The target is a phage gp6-like head-tail connector protein.

Target sequence: MSIIEQVKTLLGLSDDLQDNLLSVIQMLTESHFKAYSKQDDIPENLNYIIVEVMVKRFNRIGSEGMSSQTVEGLSMAFELDDFAEYDKVIHRQFASDFQAGFKAL

Starting nanobody, numbered sequentially rather than by an antibody scheme: QVQLQESGGGLVQAGGSLRLSCAASGSISRNTLMGWYRQAPGKQRELVAHSIDPDLTVYADSVKGRFTISRDNAKNTVYLQMNSLKPEDTAVYYCNAIEILPNGRVKDYWGQGTQVTVSS

Predicted structure:
């Protein structure tokens, strides 16, 4: 099941009308995860983080569209802090990747 | 309703540059994302770049550092500057606009596409 299919399931979407917006949200969310984690990849076992953050971001965009038409409102839907609640999982995942190469500090 | 018209495609040698333009007829709300997709023969259409606001753009990894999206809201126009073009960039490029409605639903608009062909 693709990331977009999982997000659509959680949002209760049965058609493809939001697929392009979801593709933009996915690309941004993956880019933000890489920036937040300082990694070049997203392990498959962490895809659920991408899915959960995408759901939050999609819902914020819908809320902003109802209350505001400003461009600044849309950018607020994409906060990097969305990943903070996953810090323990992210750190554990990538700590094993760092042990071999960065122990000199 | 919004209609999108692409221009600026063509044939170019590898390493060359092209600038695509997409003009929107009609009113574009501030809650409208604009960007570019592309589709090569036999491949699925892929997102190339999107502009949400002046400070929030996204690019596919394959074009990062070579392509730049920009937007002129006064002209209802989005641009894609394509530098260091490769044969792999050969595709039909489609302008896309995503209007976010008050109920959280979206409305998609697509151009007819413009061919970009990069020869080796």
């Amino acid at each position: 099941m693709s990331i977009i299919e999982q997000v659509k399931t959680l949002l209760g979407l049965s058609d493809d009308l939001q697929d392009n917006l979801l593709s933009v949200i996915q690309m941004l969310t993956e880019s933000h995860f890489k920036a937040y984690s300082k990694q070049d990849d997203i392990p498959e076992n962490l895809n659920y983080i991408i899915v959960e953050v995408m759901v939050k971001r999609f819902n914020r965009i819908g809320s902003e569209g109802m209350s505001s038409q400003t461009v600044e409102g849309l950018s607020m839907a994409f906060e990097l802090d969305d990943f903070a609640e996953y810090d323990k999982v992210i750190h554990r995942q990538f700590a094993s990747d760092f042990q071999a190469g960065f122990k000199a500090l | 309703q919004v209609q999108l018209q692409e221009s600026g495609g063509g044939l170019v040698q590898a390493g060359g540059s092209l600038r695509l333009s997409c003009a929107a007829s009609g009113s574009i709300s501030r809650n409208t994302l604009m960007g570019w997709y592309r589709q090569a023969p036999g491949k699925q259409r892929e997102l190339v770049a999107h502009s949400i606001d002046p400070d929030l753009t996204v690019y596919a990894d394959s074009v990062k550092g070579r392509f730049t999206i920009s937007r002129d809201n006064a002209k209802n126009t989005v641009y894609l500057q394509m530098n260091s073009l490769k044969p792999e960039d050969t595709a039909v490029y489609y302008c896309n606009a995503i209007e976010i409605l008050p109920n959280g639903r979206v409305k998609d608009y697509w151009g007819q596409g413009t061919q970009v062909t990069v020869s080796s």

Every structure and binding outcome here comes from computation, with nothing measured.

The first trial is L101I/D108I, both in the binder's CDR3. Leu101 only grazes target Gly65, while Asp108 lies against target Asn20 and hydrogen-bonds to it. The variant is predicted to lose a great deal of affinity. It cannot be placed reliably on the target, so there are no new contacts to read. Removing a polar partner of Asn20 is a plausible cause, though the edits are not separated.

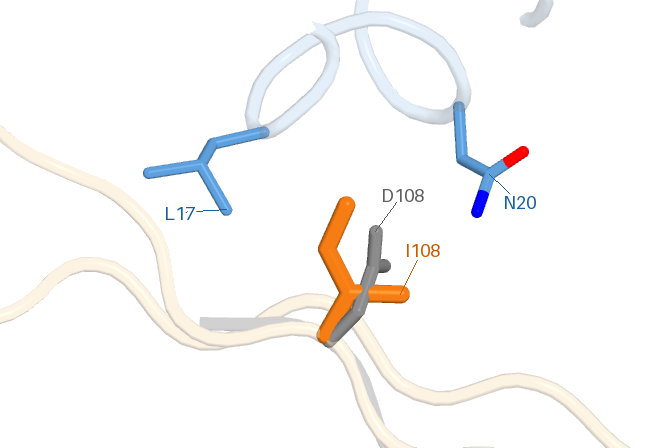
D108I near target Leu17 and Asn20, with the variant overlaid on the earlier pose (old side chain gray, new one orange, target residues blue). Only one of the repeated predictions is pictured each time, with dashes for its possible hydrogen bonds; the text follows the consensus of the predictions, so the two can differ.

Still from the starting design, trial 2 makes V58P in CDR2, where Val58 rests on Met27 and Leu28 of a target helix. Predicted engagement with the target fades. Proline keeps both contacts, but binder Asp53 loses its hydrogen bond to target Ser75, and binder Leu56 trades target Leu28 and Phe78 for His32. Proline's constrained backbone may be displacing its neighbours.

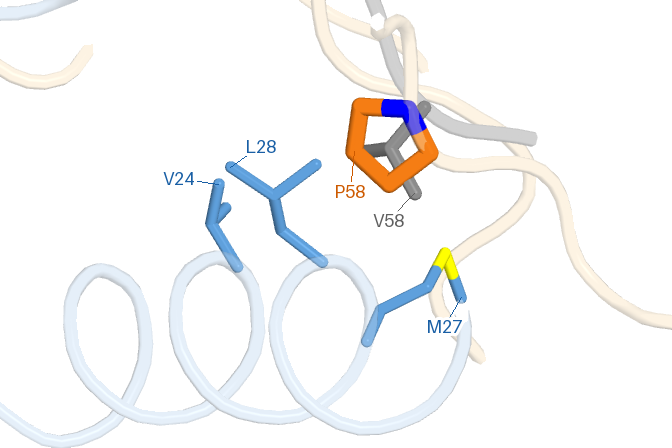
V58P beside target Val24, Met27 and Leu28.

Trial 3 is P54A/N96D. Pro54 in CDR2 has no consistent contact, and Asn96 in CDR3 just brushes target Asn20. Together the edits increase predicted affinity, and this becomes the working design. Ala54 remains out of contact, but Asp96 hydrogen-bonds to Asn20. In the binder's framework, Tyr37 gains a hydrogen bond to that same side chain, and Ala60 reaches target Met27. A carboxylate is a good acceptor for an asparagine amide, which makes N96D the likelier contributor, although Ala54 could help indirectly.

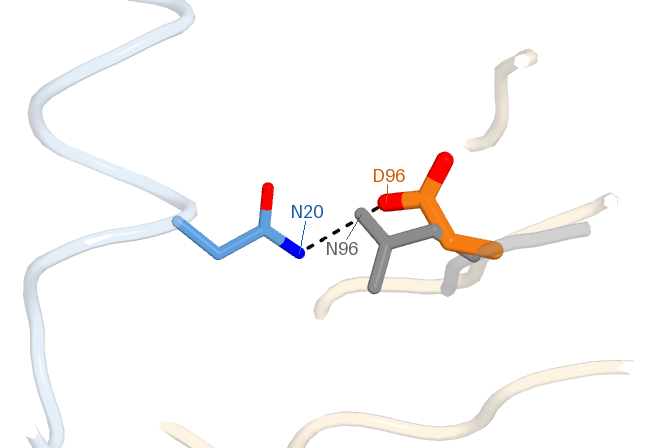
N96D next to target Asn20.

Trial 4 tries N31D/T57S. Asn31 in CDR1 lightly touches target Gly65 and Leu74, and Thr57 in CDR2 does the same with target Leu28. Judged against the working design, the pair confers about the same predicted binding and is not kept. Asp31 settles against Leu74, Ser57 stays marginal, and binder Asp108 loses its hydrogen bond to target Asn20. Small gains and losses may be cancelling.

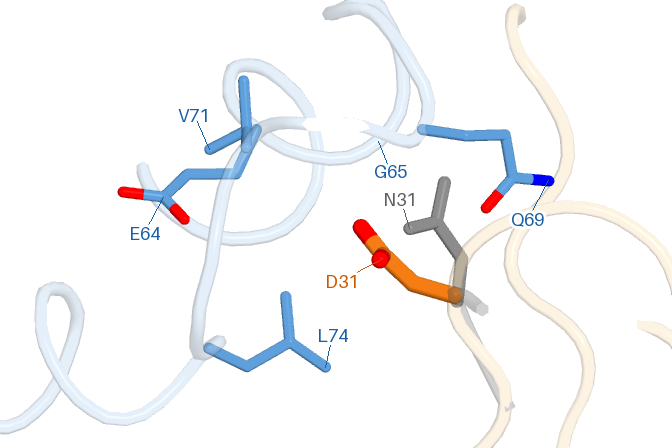
N31D among target Glu64, Gly65, Gln69, Val71 and Leu74.

Trial 5 applies V58P to the working design, whose Val58 still sits on target Met27 and Leu28. Interaction with the target is predicted to be disfavoured, so valine stays. Proline again holds the local contacts, while binder Asp53 loses its hydrogen bonds to target Ser75 and binder Leu56 slips from target Leu28 toward His32. The repeat suggests that the cost lies in how the rest of CDR2 sits.

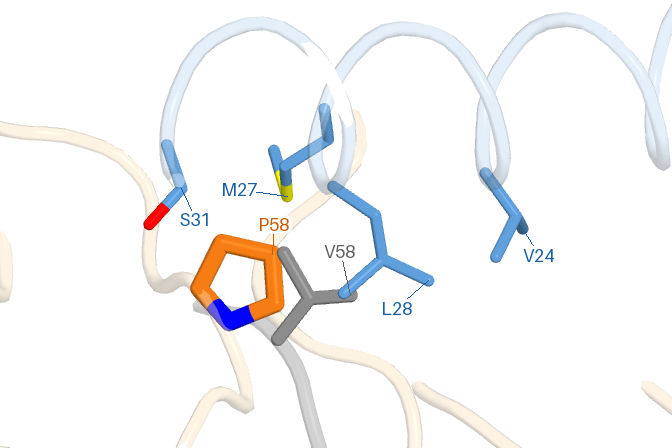
V58P with target Val24, Met27, Leu28 and Ser31.

Trial 6 introduces two tyrosines, R30Y/V106Y. Arg30 in CDR1 contacts target Thr70, and Val106 in CDR3 contacts target Gln18 and Leu21. The predicted verdict is worse binding. Tyr30 adds target Gln69, and Tyr106 lies along target Leu17 and Gln18, hydrogen-bonding to their backbone. It leaves Leu21, which binder Ile100 picks up. The interface looks richer, so the contacts do not explain the decline.

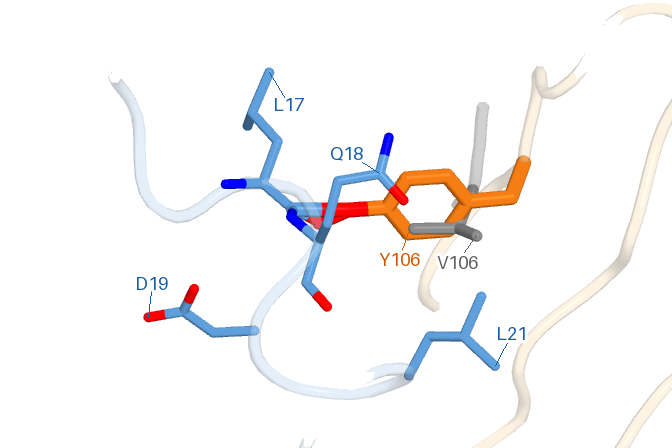
V106Y near target Leu17, Gln18, Asp19 and Leu21.

Trial 7 combines V58P/I98L. Binder Val58 covers target Met27 and Leu28, and Ile98 in CDR3 sits against target Asn20 and Leu21. This variant is expected to lose affinity heavily. Both new residues keep those partners, but binder Ile52 and Leu56 come off Leu28, and binder Asp53 loses its bond to the backbone of target Ser75. The drop exceeds that of V58P alone, suggesting that leucine's different branching fits position 98 less well here.

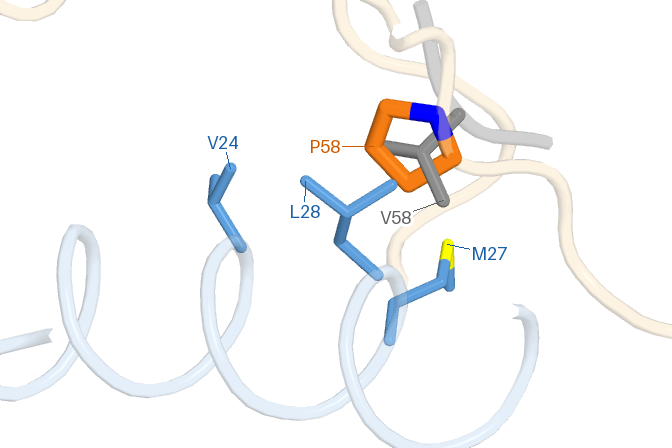
V58P facing target Val24, Met27 and Leu28.

Trial 8 is H50F/I98V. His50 in CDR2 touches target Val24, and binder Ile98 touches target Asn20 and Leu21. Engagement likely weakens, according to the prediction. Phe50 keeps Val24 and binder Leu47 gains target Ser23, but the shorter Val98 reaches only Leu21, and binder Tyr37 no longer rests against Asn20. Looser packing around Asn20 may be responsible, though either edit could contribute.

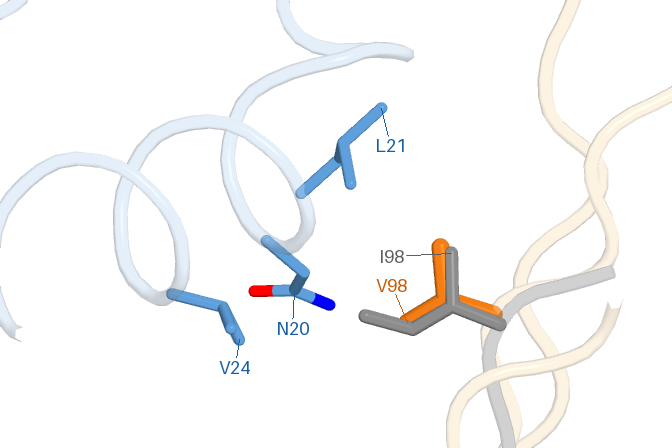
I98V beside target Asn20, Leu21 and Val24.

Trial 9 pairs N31D/I98L, replacing binder Asn31, at the fringe of target Gly65 and Leu74, and Ile98, on target Asn20 and Leu21. The change sharply decreases predicted affinity. Asp31 meets target Thr70 and bonds to the backbone of Val71, and Leu98 keeps the old partners. However, binder Tyr37 loses its hydrogen bond and packing with Asn20, and binder Ile52 leaves target Leu28. Since N31D was tolerated alongside T57S, suspicion falls again on leucine at 98.

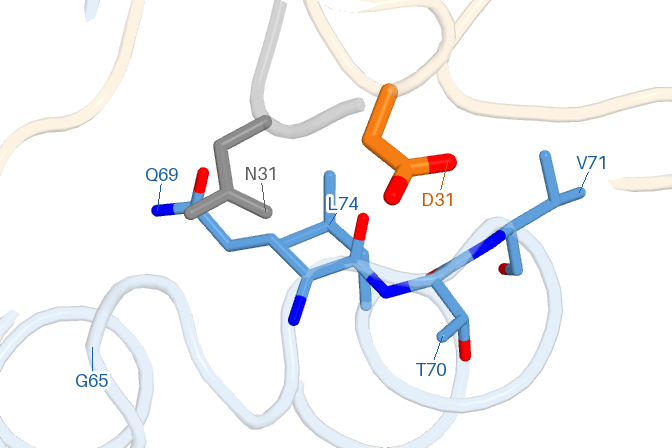
N31D with target Gly65, Gln69, Thr70, Val71 and Leu74.

Trial 10 makes L33P/G104V. Leu33 in CDR1 lies on target Leu21 and Leu74, while Gly104 in CDR3 scarcely reaches target Gly62. The pair confers improved predicted binding and is carried forward into the working design. Val104 packs against target Phe58 and Ile61, and its backbone hydrogen-bonds to target Gln18. Pro33 keeps only Leu74, and binder Ile100 moves from Ile61 to Leu21. Binder Ser29 and Asn31 gain hydrogen bonds to the backbone of target Ser68 and Thr70, respectively. Valine plausibly covers a hydrophobic patch that glycine could not, while proline may make room and steady CDR1, but the credit cannot be divided.

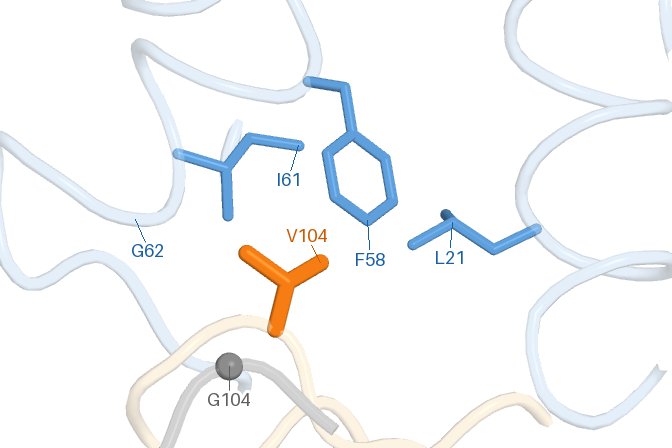
G104V near target Leu21, Phe58, Ile61 and Gly62.

Trial 11 is I52Y/I100H. Binder Ile52 contacts target Val24, Leu28 and Leu74. Binder Ile100 now contacts target Leu21, Ser67 and Leu74, with its backbone hydrogen-bonded to target Ser68. Interaction is predicted to be strongly disfavoured. Tyr52 trades Val24 for target Phe78, and His100 keeps Leu21 but turns to target Ile61 and Gln69, losing the Ser68 bonds. The new CDR1 hydrogen bonds from Ser29 and Asn31 also go. These bulkier, more polar rings probably fit poorly where isoleucines sat among hydrophobic side chains.

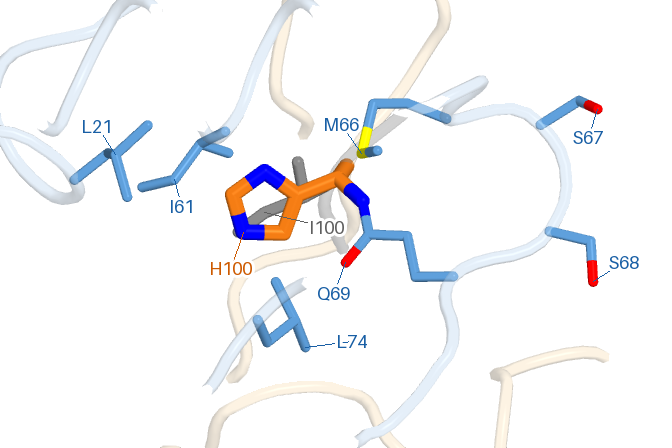
I100H among target Leu21, Ile61, Met66, Ser67, Ser68, Gln69 and Leu74.

Trial 12 tries L56Y/E99A. Leu56 in CDR2 nestles against target Leu28, Ser75 and Phe78, while Glu99 in CDR3 only skims target Ser68 and Gln69. The computed verdict is much worse binding, and no dependable bound arrangement emerges. Tyrosine may be too large for the leucine's site, but an indirect role for Glu99 cannot be excluded.

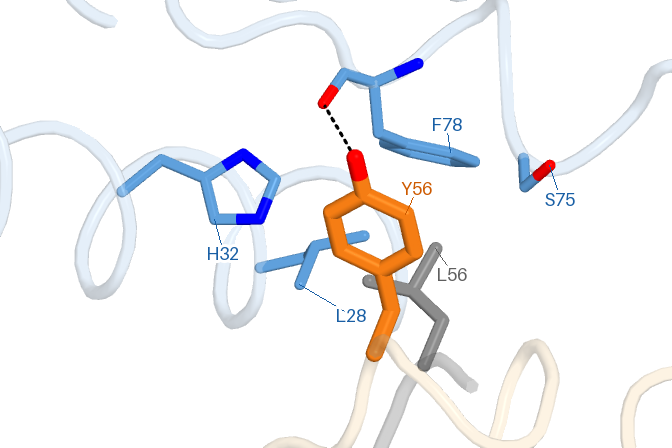
L56Y with target Leu28, His32, Ser75 and Phe78.

Trial 13 changes two CDR3 isoleucines with I98F/I100N. Ile98 contacts target Asn20 and Leu21, and Ile100 bridges target Leu21, Leu74 and the Ser67–Ser68 stretch. The variant is predicted to lose much of its affinity. The binder shifts on the target, with Phe98 extending to target Val24 and Asn100 touching only target Met66. Binder Tyr37 switches from the side chain of Asn20 to its backbone, and the hydrogen bonds from binder Ser29 and Val104 disappear. Extra bulk at 98 and a lost hydrophobic anchor at 100 could both unseat the loop.

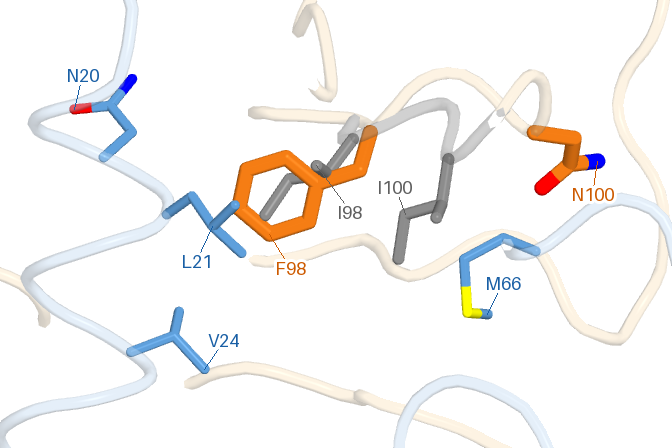
I98F and I100N near target Asn20, Leu21, Val24 and Met66, with the old binder overlaid on the new pose.

Trial 14 is T32K/V58Y. Thr32 in CDR1 is barely in reach of target Ser68, and binder Val58 lies on target Met27 and Leu28. Modelled engagement falls steeply. Lys32 finds no lasting partner, while Tyr58 keeps the valine's contacts and adds target Ser31. Further away, binder Ser29 loses its bond to Ser68, binder Ile100 swaps target Ser67 for Ile61, and binder Tyr37 loses packing with target Asn20. Either larger side chain might be nudging the binder out of position.

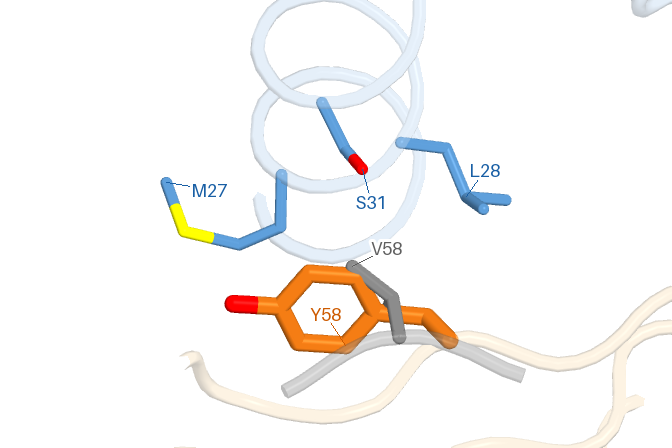
V58Y against target Met27, Leu28 and Ser31.

Trial 15 makes P33F/R105Y. Binder Pro33 touches target Leu74, and Arg105 in CDR3 grazes target Gln18. The edits greatly reduce predicted affinity. Phe33 spreads across target Leu21, Val24, Leu28 and Leu74, whereas Tyr105 makes no stable contact. Binder Ile52 loses Val24, and binder Ser29 and Asn31 lose their bonds to the backbone of target Ser68 and Thr70. The phenyl ring seems to win its contacts at its neighbours' expense.

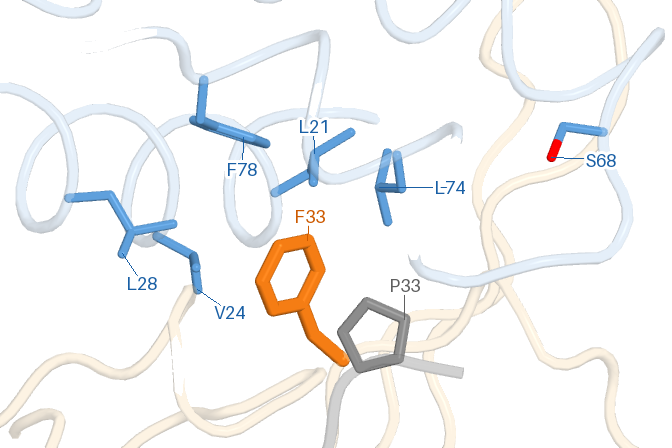
P33F among target Leu21, Val24, Leu28, Ser68, Leu74 and Phe78.

Trial 16 is Y59L/R105Y. Binder Tyr59 and Arg105 make only glancing contact with target Met27 and Gln18, respectively. Compared with the working design, predicted binding is essentially unchanged, and the edits are not adopted. Both replacements stay peripheral, although binder Thr32 gains a hydrogen bond to target Ser68. That R105Y is tolerated here points to P33F as the main problem in the previous trial.

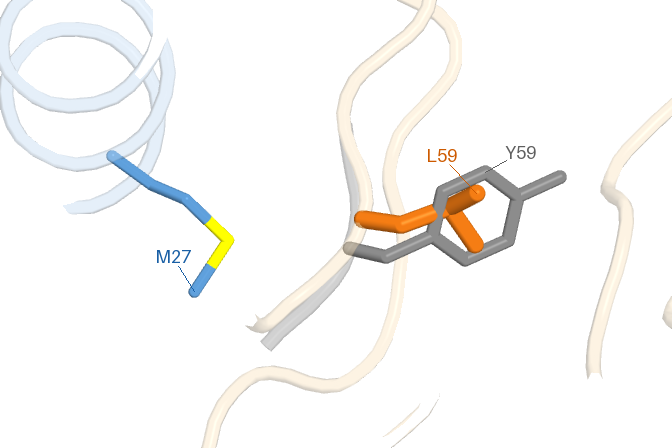
Y59L next to target Met27.

Trial 17 tests N31D alone. By now binder Asn31 hydrogen-bonds to the backbone of target Thr70 and Val71 and rests on target Gly73. Interaction is predicted to be disfavoured. Asp31 merely touches Val71, and binder Ile100 exchanges target Ser67 for Ile61. Asparagine can donate hydrogen bonds to backbone carbonyls, which aspartate normally cannot. That may explain why the edit costs something now, yet appeared harmless in trial 4, where Asn31 had no such bonds to lose.

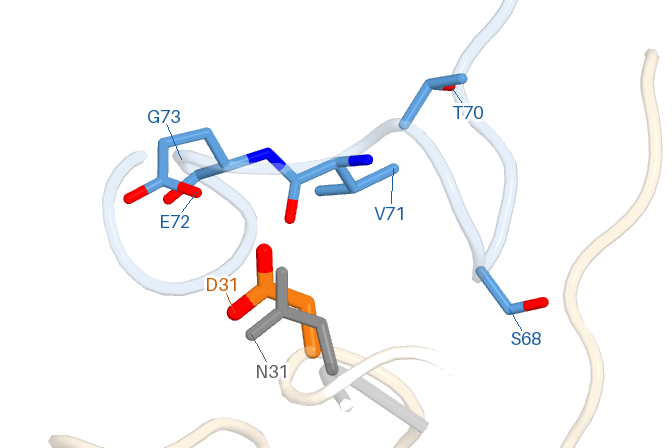
N31D along target Ser68, Thr70, Val71, Glu72 and Gly73.

Trial 18 returns to V58P, with binder Val58 still on target Met27 and Leu28 and with L33P/G104V now in place. The predicted verdict is improved binding, and this becomes the working design. Pro58 keeps both partners, and binder Asn31 gains contact with target Ser68. Binder Pro33 leaves target Leu74, and binder Asp53 again loses its bond to target Ser75, but this time binder Leu56 stays on Leu28. The contacts only partly explain the reversal. Perhaps the rearranged CDR1 and CDR3 let CDR2 take a proline without slipping.

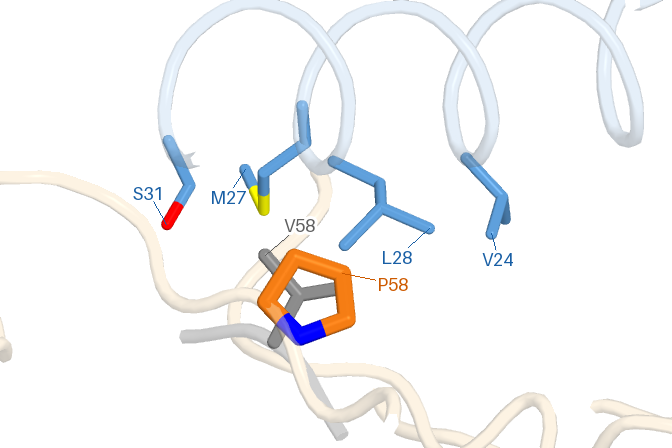
V58P alongside target Val24, Met27, Leu28 and Ser31.

Trial 19 makes D53L in CDR2, where Asp53 now only brushes target Ser75. The variant is expected to suffer a large loss of affinity. Leu53 packs against target Leu28, Leu74, Ser75 and Phe78, but binder Ser29 and Asn31 lose their backbone partners at target Ser68 and Thr70, and Asn31 also comes off Ser68. As with Phe33, pushing more hydrophobic bulk into this patch appears to pull CDR1 away from the target's loop.

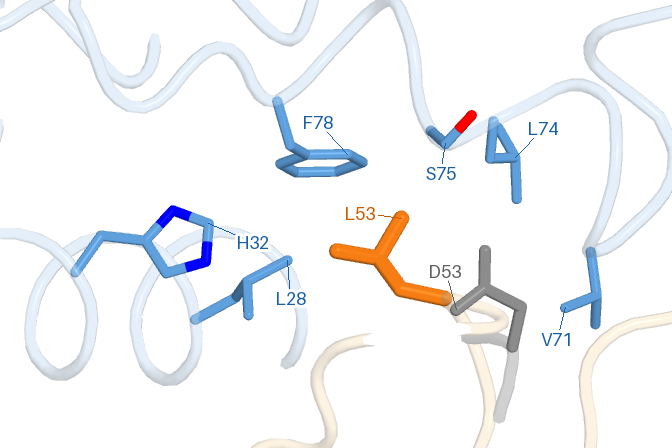
D53L with target Leu28, His32, Val71, Leu74, Ser75 and Phe78.

The best design overall is the one from trial 18, carrying L33P/P54A/V58P/N96D/G104V. It is predicted to bind far better than the starting nanobody, with a confidently modelled interface.

Final sequence: QVQLQESGGGLVQAGGSLRLSCAASGSISRNTPMGWYRQAPGKQRELVAHSIDADLTPYADSVKGRFTISRDNAKNTVYLQMNSLKPEDTAVYYCDAIEILPNVRVKDYWGQGTQVTVSS

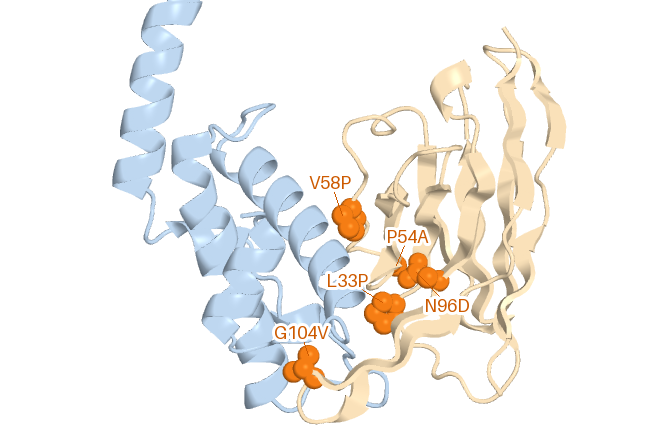
The final complex, with the target pale blue, the binder pale orange and the side chains that differ from the start shown as orange spheres.

The predictions favour a binder that surrounds target Asn20 with polar partners, here Tyr37, Asp96 and Asp108, with Ile98 and Trp110 packed alongside. The hydrophobic surface of target Leu21, Val24, Met27, Leu28, Leu74 and Phe78 is best met by mostly aliphatic side chains of modest size: binder Leu47, Ile52, Leu56, Ile98, Ile100 and Val106, together with His50. Binder Val104 extends that coverage to target Phe58 and Ile61, and binder Asp61 keeps a salt bridge with target Lys34. The target loop from Ser68 to Val71 is held by hydrogen bonds from binder Ser29, Asn31 and the backbone of Ile100, so position 31 appears to need a donor. Proline is favoured at binder position 58 only once L33P/G104V is present.

The predictions argue against leucine at binder position 53 and, with less certainty because those edits came in pairs, against aromatics at 33, 52, 56 and 58 or replacing Ile98, Ile100 or Asp108. Above all, they disfavour gaining contacts at one position while loosening the hold on target Asn20, Leu28 or the Ser68 loop.